# Designing an antibody Fv against myosin-binding protein C

The target is an Ig-like C2-type domain of mouse fast-type myosin-binding protein C.

Target sequence: PKIHLDCSGKTSDNSIVVVAGNKLRLDVAITGEPPPTATWLRGDEVFTATEGRTHIEQRPDCSSFVIESAERSDEGRYTIKVTNPVGEDVASIFLRVVDV

Starting Fv, with heavy and light chains each numbered sequentially: VH: EVQLVESGGGLVQPGGSLRLSCAASGFLFSLYYMNWVRQAPGKGLEWVGEIRSKSYGYTTHYAESVKGRFTISRDDSKNSLYLQMNSLKTEDTAVYYCARRDYAYIFSARVKDYNAPWGQGTTVTVSS VL: DIVMTQTPLSLSVTPGQPASISCKSSQSLLDSFGLIWLNWVLQKPGQSPQRLIYEASDRFSGVPDRFSGSGSGTDFTLKISRVEAEDVGVYYCMQDYSLFTFGQGTKLEIK

The two are predicted to dock like this:
Amino acid sequence: PKIHLDCSGKTSDNSIVVVAGNKLRLDVAITGEPPPTATWLRGDEVFTATEGRTHIEQRPDCSSFVIESAERSDEGRYTIKVTNPVGEDVASIFLRVVDV
Amino acid sequence: EVQLVESGGGLVQPGGSLRLSCAASGFLFSLYYMNWVRQAPGKGLEWVGEIRSKSYGYTTHYAESVKGRFTISRDDSKNSLYLQMNSLKTEDTAVYYCARRDYAYIFSARVKDYNAPWGQGTTVTVSS
Amino acid sequence: DIVMTQTPLSLSVTPGQPASISCKSSQSLLDSFGLIWLNWVLQKPGQSPQRLIYEASDRFSGVPDRFSGSGSGTDFTLKISRVEAEDVGVYYCMQDYSLFTFGQGTKLEIK
Repeated sequence: PKIHLDCSGKTSDNSIVVVAGNKLRLDVAITGEPPPTATWLRGDEVFTATEGRTHIEQRPDCSSFVIESAERSDEGRYTIKVTNPVGEDVASIFLRVVDV
Repeated sequence: EVQLVESGGGLVQPGGSLRLSCAASGFLFSLYYMNWVRQAPGKGLEWVGEIRSKSYGYTTHYAESVKGRFTISRDDSKNSLYLQMNSLKTEDTAVYYCARRDYAYIFSARVKDYNAPWGQGTTVTVSS
Repeated sequence: DIVMTQTPLSLSVTPGQPASISCKSSQSLLDSFGLIWLNWVLQKPGQSPQRLIYEASDRFSGVPDRFSGSGSGTDFTLKISRVEAEDVGVYYCMQDYSLFTFGQGTKLEIK
């Protein structure tokens, strides 16, 4: 079977609200044979982590995007794309960042 | 801001009924599991029950002490959580809080936002 | 159901002295993403509970650094390095791995 990511949507209008300064995790379970590769995107660009504030946690069966302390500039669309030789799958969420 | 406001508490006799409400704001209510927690006077916090989101069929779970007597429901269009309490006992006297999970499921993805507040609670007194 | 056991149930502490509260769960609170679903909550007199610690050791915003959490698996500890008057209240450990369950609470008083 190909990538097993139950989100199925290619784009999503789902929005999550986070308060500036708070932590956020996006945890995605990943399955597929051969084991797929995960790539995180911010908008249309491959995400570049900021040491100490944002990072990606990779495991054989999951991938997590972590913001340790949210900033207003983090507001936007985040996408995980998982790919193996037989196919790909995507899931997206819109992050809204509000002040306290 | 994320807020939960409980209401509907009051004085009721044993065997009576009461319906509590919780108004939610500042987040996409329909995505989150919601809970009721209570605290009897001078006692600790006790979980009462949970209702899941629409995507998970609004299924419910209850503490044994209330099963069969209490019913949790929600109305996502009104951002509201409800607790219907029937066959009330003096042991149900407590402050009742609604509580949100720190995370939501979007299909198989989990989003943890670390932003679940506690409300002020609403007081239920069961006595004759 | 996951049972949470706190000790001690009561502490009386001289201001400026340390305090330590233990919490034990009946099963592991570690999930498949590597998160530990152990939280600490403080209820000050006359107030609603407020959040202190998530994921066993991480402080919520605004929580003083004299509060520290530790532990993994089933054994957890909350420490207050120097107790202050505003720390008075009841401390609960709480798991949200499977539904919610709370420890019995530890009442902290100032001597």

All structures and binding outcomes here are computed predictions, with no experiment behind them.

## CDR-L1 and the heavy-chain loops

Round 1 combines light F33→H and light S61→T. Light F33 rests against target D27, V28 and C62, while light S61 only grazes target N22. The variant is predicted to be a far worse binder than the starting design, and it finds no reliable pose. Replacing a well-packed hydrophobic ring with a smaller, polar one is the likelier cause, though the edits are not separated.

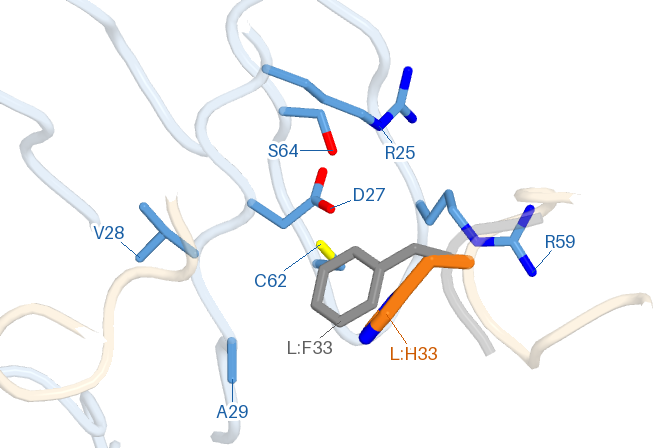
Light F33→H near target D27, V28 and C62, with the old side chain gray, the new one orange and target residues blue. These views use one predicted model apiece and draw its polar contacts as dashes; a bond that most other predictions lack is treated as absent in the text.

Round 2 makes heavy R110→N and light S32→W. Heavy R110 holds target D27 through packing, a salt bridge and a backbone hydrogen bond, and the light S32 backbone bonds to target R59. With these edits, the modelled interaction is strongly disfavored. No convincing complex forms. Asparagine cannot keep the salt bridge, and tryptophan may crowd its loop.

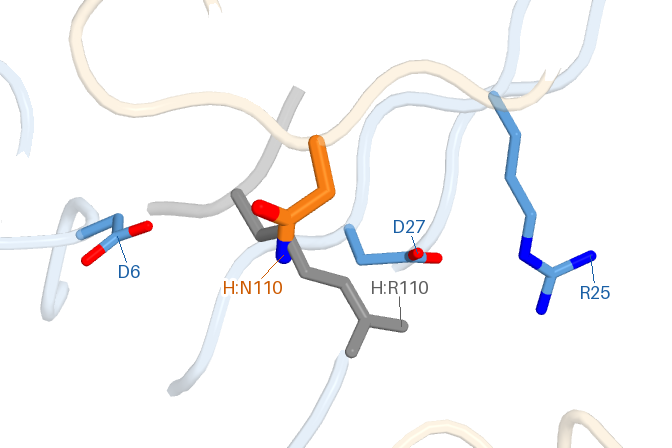
Heavy R110→N beside target D6, R25 and D27.

Round 3 pairs heavy L28→T with heavy K112→R. The leucine lies against target S15, and the lysine pairs its backbone with that of target R25. The edits are predicted to disfavor binding. Heavy R112 keeps the backbone bond, but heavy T28 only skims target D13, I16 and V17. Heavy R110 and Y114 also lose packing against target D27 and L24, respectively, suggesting a generally looser fit.

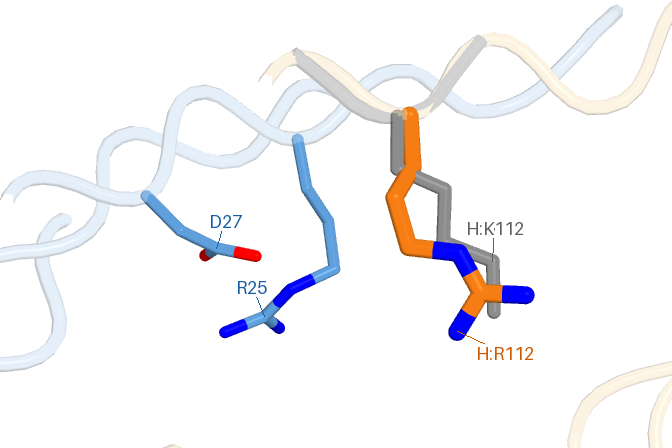
Heavy K112→R beside target R25 and D27.

Round 4 makes heavy Y56→Q and heavy S108→G. The tyrosine has no lasting target contact, whereas the serine touches target D6 and hydrogen-bonds to its backbone. The variant is predicted to bind far better and becomes the running best. Heavy Q56 remains out of contact, heavy G108 merely brushes target D6, and heavy N115 loses its hydrogen bond to target N22. Contacts do not explain the gain; glycine may let CDR-H3 bend more comfortably.

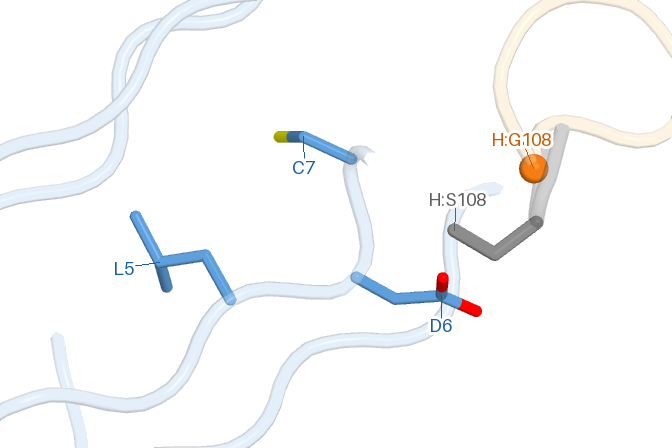
Heavy S108→G near target L5, D6 and C7.

## The target's basic side chains and the CDR-H3 loop

Round 5 introduces light G34→E and light L35→R. The glycine just reaches target R59, and the leucine lies along target R25. The computed interaction is strongly disfavored. Light E34 and R35 do form salt bridges, with target R59 and E57 respectively. However, light R35 also puts a positive charge beside target R25, and light D58 replaces light E55 as the salt-bridge partner of target K23. Repulsion between the arginines may outweigh the new attractions.

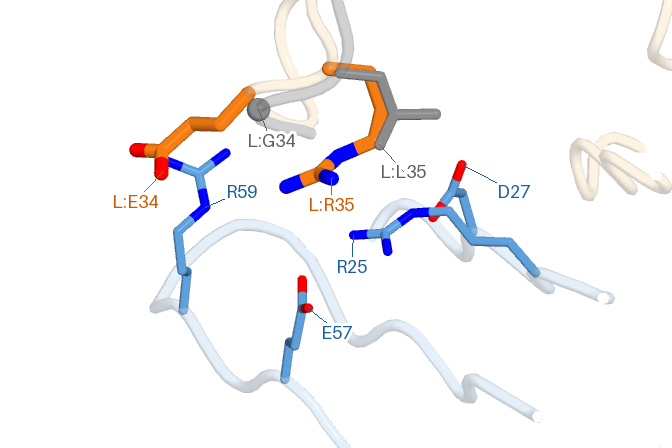
Light G34→E and L35→R among target R25, D27, E57 and R59.

Round 6 tests light Y54→E, at a framework position that leans on target K23. This edit is predicted to disfavor binding. The glutamate makes no stable contact, the salt bridge from light E55 to target K23 disappears, and heavy F107 leaves target G9. A new backbone hydrogen bond from light F33 to target R25 does not compensate. The target lysine seems better served here by a ring against its aliphatic stem than by another acid.

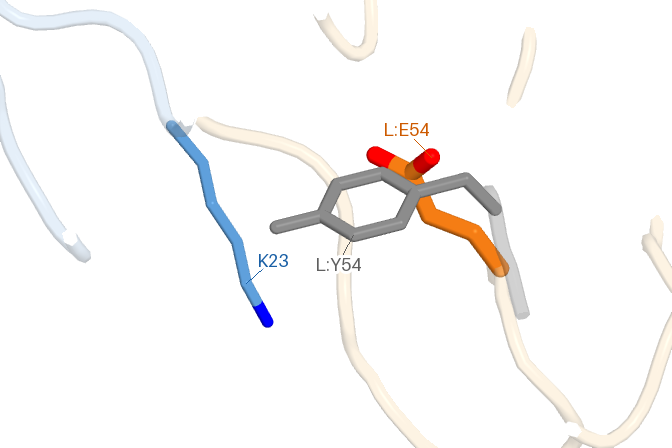
Light Y54→E beside target K23.

Round 7 makes heavy G108→Q, where glycine lightly touches target D6. The variant is expected to bind far worse than the running best. Glutamine finds no steady partner and heavy F107 loses its packing against target N14, although light D58 gains a salt bridge to target K23. This isolated edit supports the idea that the loop needs glycine's small size or backbone freedom here.

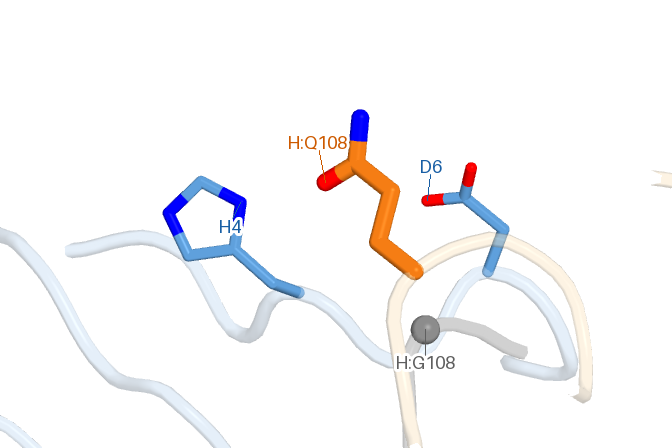
Heavy G108→Q near target H4 and D6.

Round 8 tries light G34→P, replacing the glycine that grazes target R59. The predicted interaction is essentially unaffected, so the running best keeps glycine. Proline settles against target R59, but the added contact brings no evident benefit. This position apparently tolerates a rigid backbone.

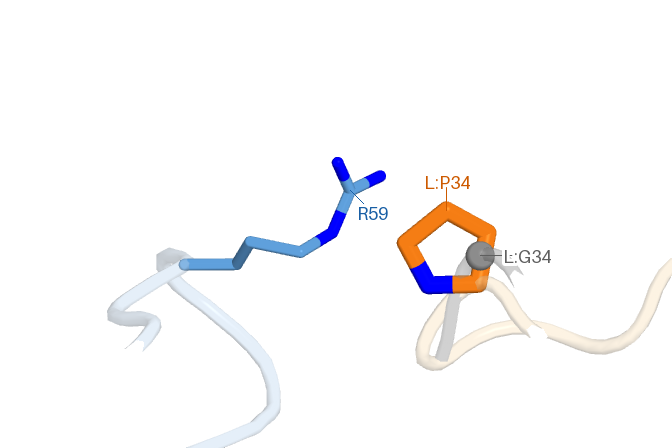
Light G34→P beside target R59.

## CDR-H3 and its neighbors

Round 9 combines heavy F107→L and light Y54→G. The phenylalanine sits against target G9 and N14, and the tyrosine against target K23. Together the edits disfavor predicted binding. Heavy L107 contacts target L5, D6 and N14 and forms a backbone hydrogen bond with target D6. Light G54 reaches nothing, while light D58 pairs with target K23. Losing the tyrosine could explain the decline, as in round 6, leaving leucine's own effect uncertain.

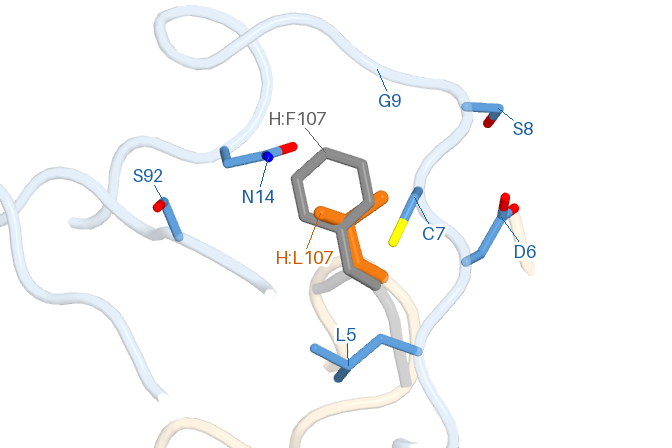
Heavy F107→L near target L5, D6, G9 and N14.

Round 10 makes heavy F107→G alone, removing the ring that meets target G9 and N14. The variant is a better predicted binder and becomes the running best. Glycine makes only glancing contacts with target S8, K10, N14 and A91 to I93, while heavy I106 shifts from target I16 to S15. Less bulk and more flexibility may help the loop seat itself.

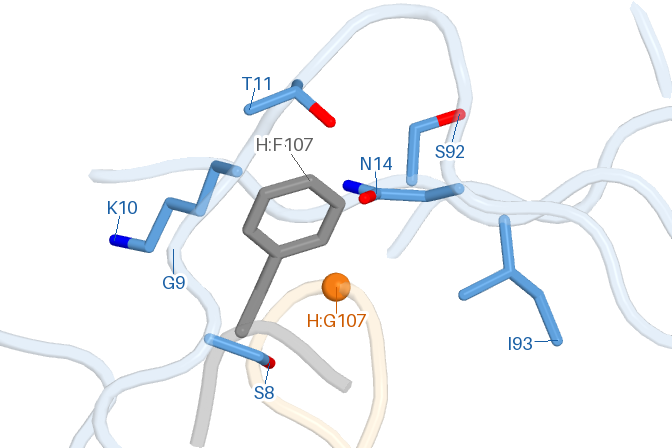
Heavy F107→G near target S8, G9, N14 and I93.

Round 11 tests heavy R110→Q, at the arginine that grips target D27 with both side chain and backbone. The interaction is predicted to be strongly disfavored, and no dependable pose emerges. Glutamine can hydrogen-bond but is shorter and neutral, so this single edit points to a need for arginine's charge and reach.

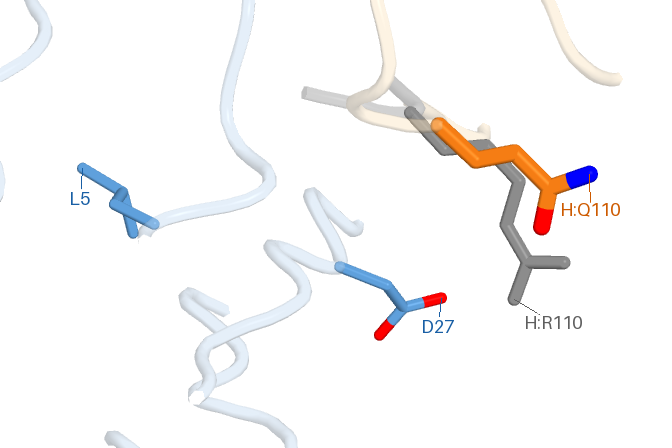
Heavy R110→Q beside target L5 and D27.

Round 12 makes heavy Y114→E and light Y54→E. Heavy Y114 spans target K23, L24 and R25, and light Y54 also meets target K23. The edits strongly disfavor modelled binding, leaving the Fv without a well-defined placement. Although this stretch is basic, it seems to prefer broad aromatic surfaces to carboxylates. The light-chain edit is already harmful alone in round 6, so heavy Y114's share is unclear.

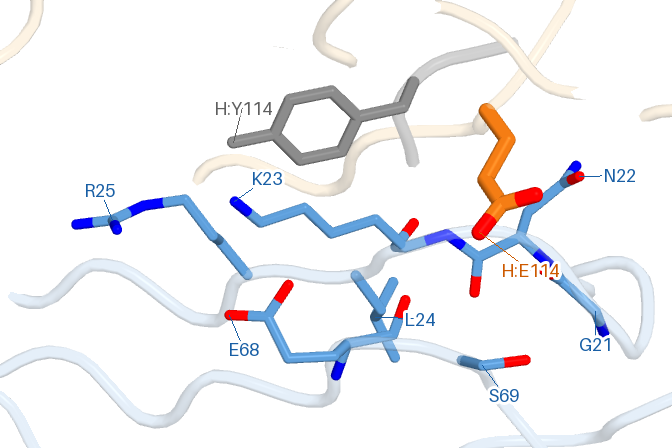
Heavy Y114→E near target K23, L24 and R25, with the variant laid onto the earlier design's pose.

Round 13 makes heavy I106→G, where isoleucine nestles against target N14 and S15. The variant is predicted to bind far worse than the running best, and it has no reliable pose. Unlike heavy positions 107 and 108, this one probably needs a side chain to anchor the loop.

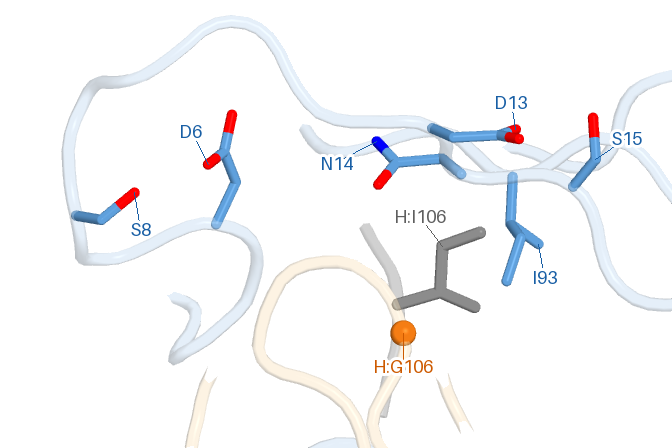
Heavy I106→G near target N14, S15 and I93.

Round 14 pairs heavy R110→N with light L35→Y. The arginine forms the salt bridge to target D27, and the leucine touches target R25. The computed interaction is strongly disfavored, with no trustworthy bound arrangement. In view of round 11, losing the arginine could suffice, so little can be concluded about the tyrosine.

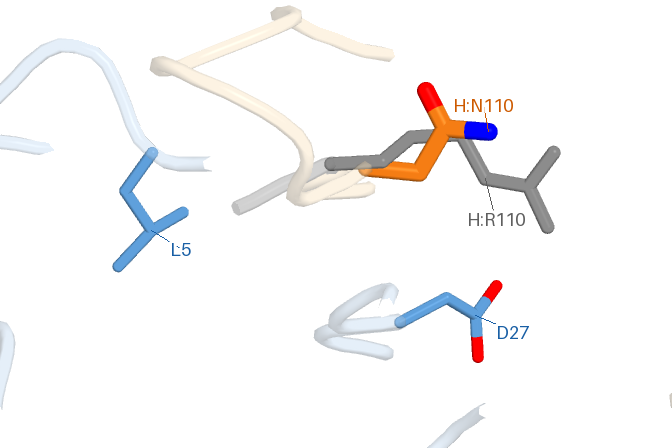
Heavy R110→N beside target L5 and D27.

## The heavy chain along the target's strands

Round 15 introduces heavy L28→N and heavy A109→I. The leucine now rests on target V17, while the alanine scarcely reaches target L5, D27 and V28. The edits are predicted to favor binding, and both join the running best. Heavy I109 fits against target L26, V28, A91, S92 and I93. Heavy N28 contacts target I16 and hydrogen-bonds to the backbone of target V17. Heavy Y32 gains packing against target I16 and heavy I106 against target I93, though light S32 loses its bond to target R59. Filling a largely hydrophobic patch and satisfying a backbone group could both contribute.

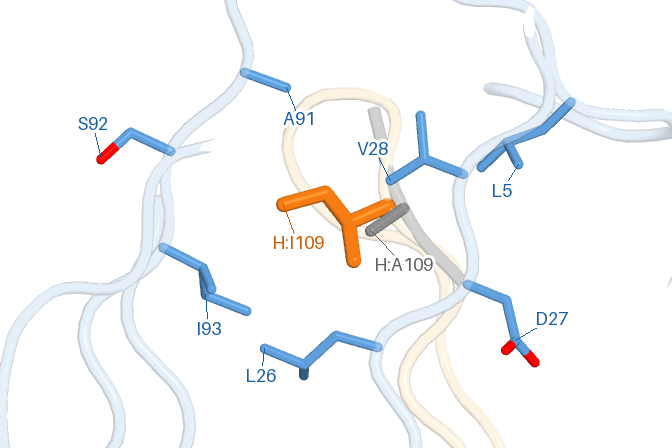
Heavy A109→I among target L26, V28, A91, S92 and I93.

Round 16 makes heavy R110→S and light E55→A. The arginine still holds target D27, while the glutamate now only brushes target K23. The variant is a far worse predicted binder than the running best. Serine keeps the packing and backbone bond with target D27 but not the salt bridge. Heavy K112 and light D58 form salt bridges to target D27 and K23, respectively, yet CDR-H1 loses contacts with target I16 and V17. The substitute charge pairs apparently cannot preserve the same fit.

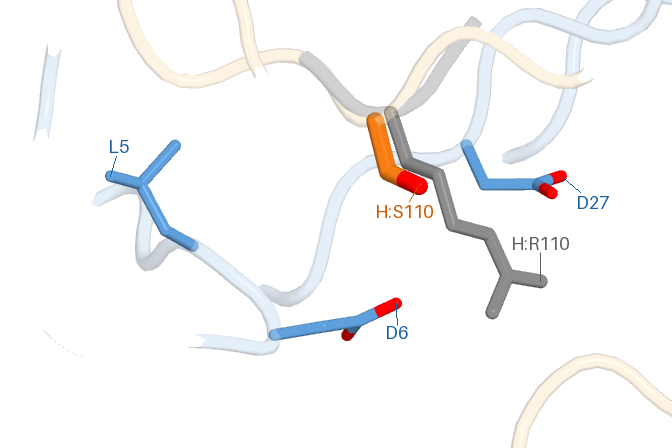
Heavy R110→S near target L5, D6 and D27.

Round 17 combines heavy D113→S and heavy N115→R. The aspartate skims target V18 and N22 to L24, and the asparagine skims target V19 and N22. The predicted interaction is strongly disfavored. Neither new residue holds a contact, the pose shifts, and heavy Y105 and Y114 lose packing against target C7 and L24, respectively. One or both original residues may help shape the loop despite their faint contacts.

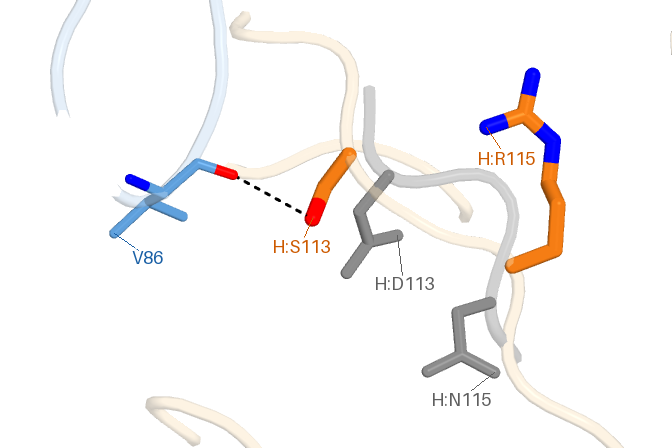
Heavy D113→S and N115→R with target V86, showing the old binder laid onto the new pose.

## The whole interface

The best design overall comes from round 15 and is predicted to bind far better than the start, with a confidently modelled interface. It carries heavy L28→N, Y56→Q, F107→G, S108→G and A109→I, with the light chain unchanged.

Its sequence: VH: EVQLVESGGGLVQPGGSLRLSCAASGFNFSLYYMNWVRQAPGKGLEWVGEIRSKSQGYTTHYAESVKGRFTISRDDSKNSLYLQMNSLKTEDTAVYYCARRDYAYIGGIRVKDYNAPWGQGTTVTVSS VL: DIVMTQTPLSLSVTPGQPASISCKSSQSLLDSFGLIWLNWVLQKPGQSPQRLIYEASDRFSGVPDRFSGSGSGTDFTLKISRVEAEDVGVYYCMQDYSLFTFGQGTKLEIK

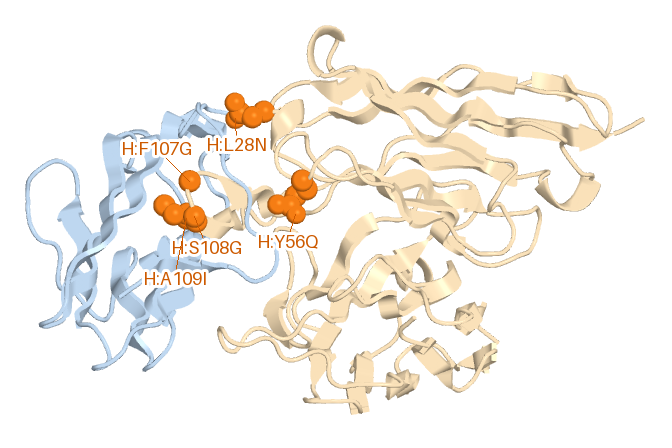
The whole final complex, with the target pale blue, the binder pale orange and side chains that differ from the start as orange spheres.

The predictions favor a CDR-H3 that pairs with a target strand, the backbones of heavy R110 and K112 bonding to those of target D27 and R25. Heavy position 110 calls for arginine, whose side chain adds a salt bridge to target D27. Branched hydrophobic residues surround it: heavy I106 against target N14, S15 and I93, heavy I109 on the patch around target L26, V28 and I93, and heavy V111 against target I16 and L26. Between the isoleucines, glycine is the best residue tried at heavy 107 and 108.

Around this core, the favored design places heavy Y114 and light Y54 against target K23, light F33 against target D27 to A29 and C62, and uncharged light L35 against target R25. Heavy N28 offers a polar side chain to the backbone of target V17. Apart from light Y54, these preferences rest on paired edits and are less certain.

The predictions argue against replacing heavy R110 with a shorter neutral residue, stripping the side chain from heavy I106, enlarging heavy G108, or trading the contacting tyrosines for acids. They also suggest avoiding positive charge at light 35 and leaving the heavy D113 and N115 pair intact.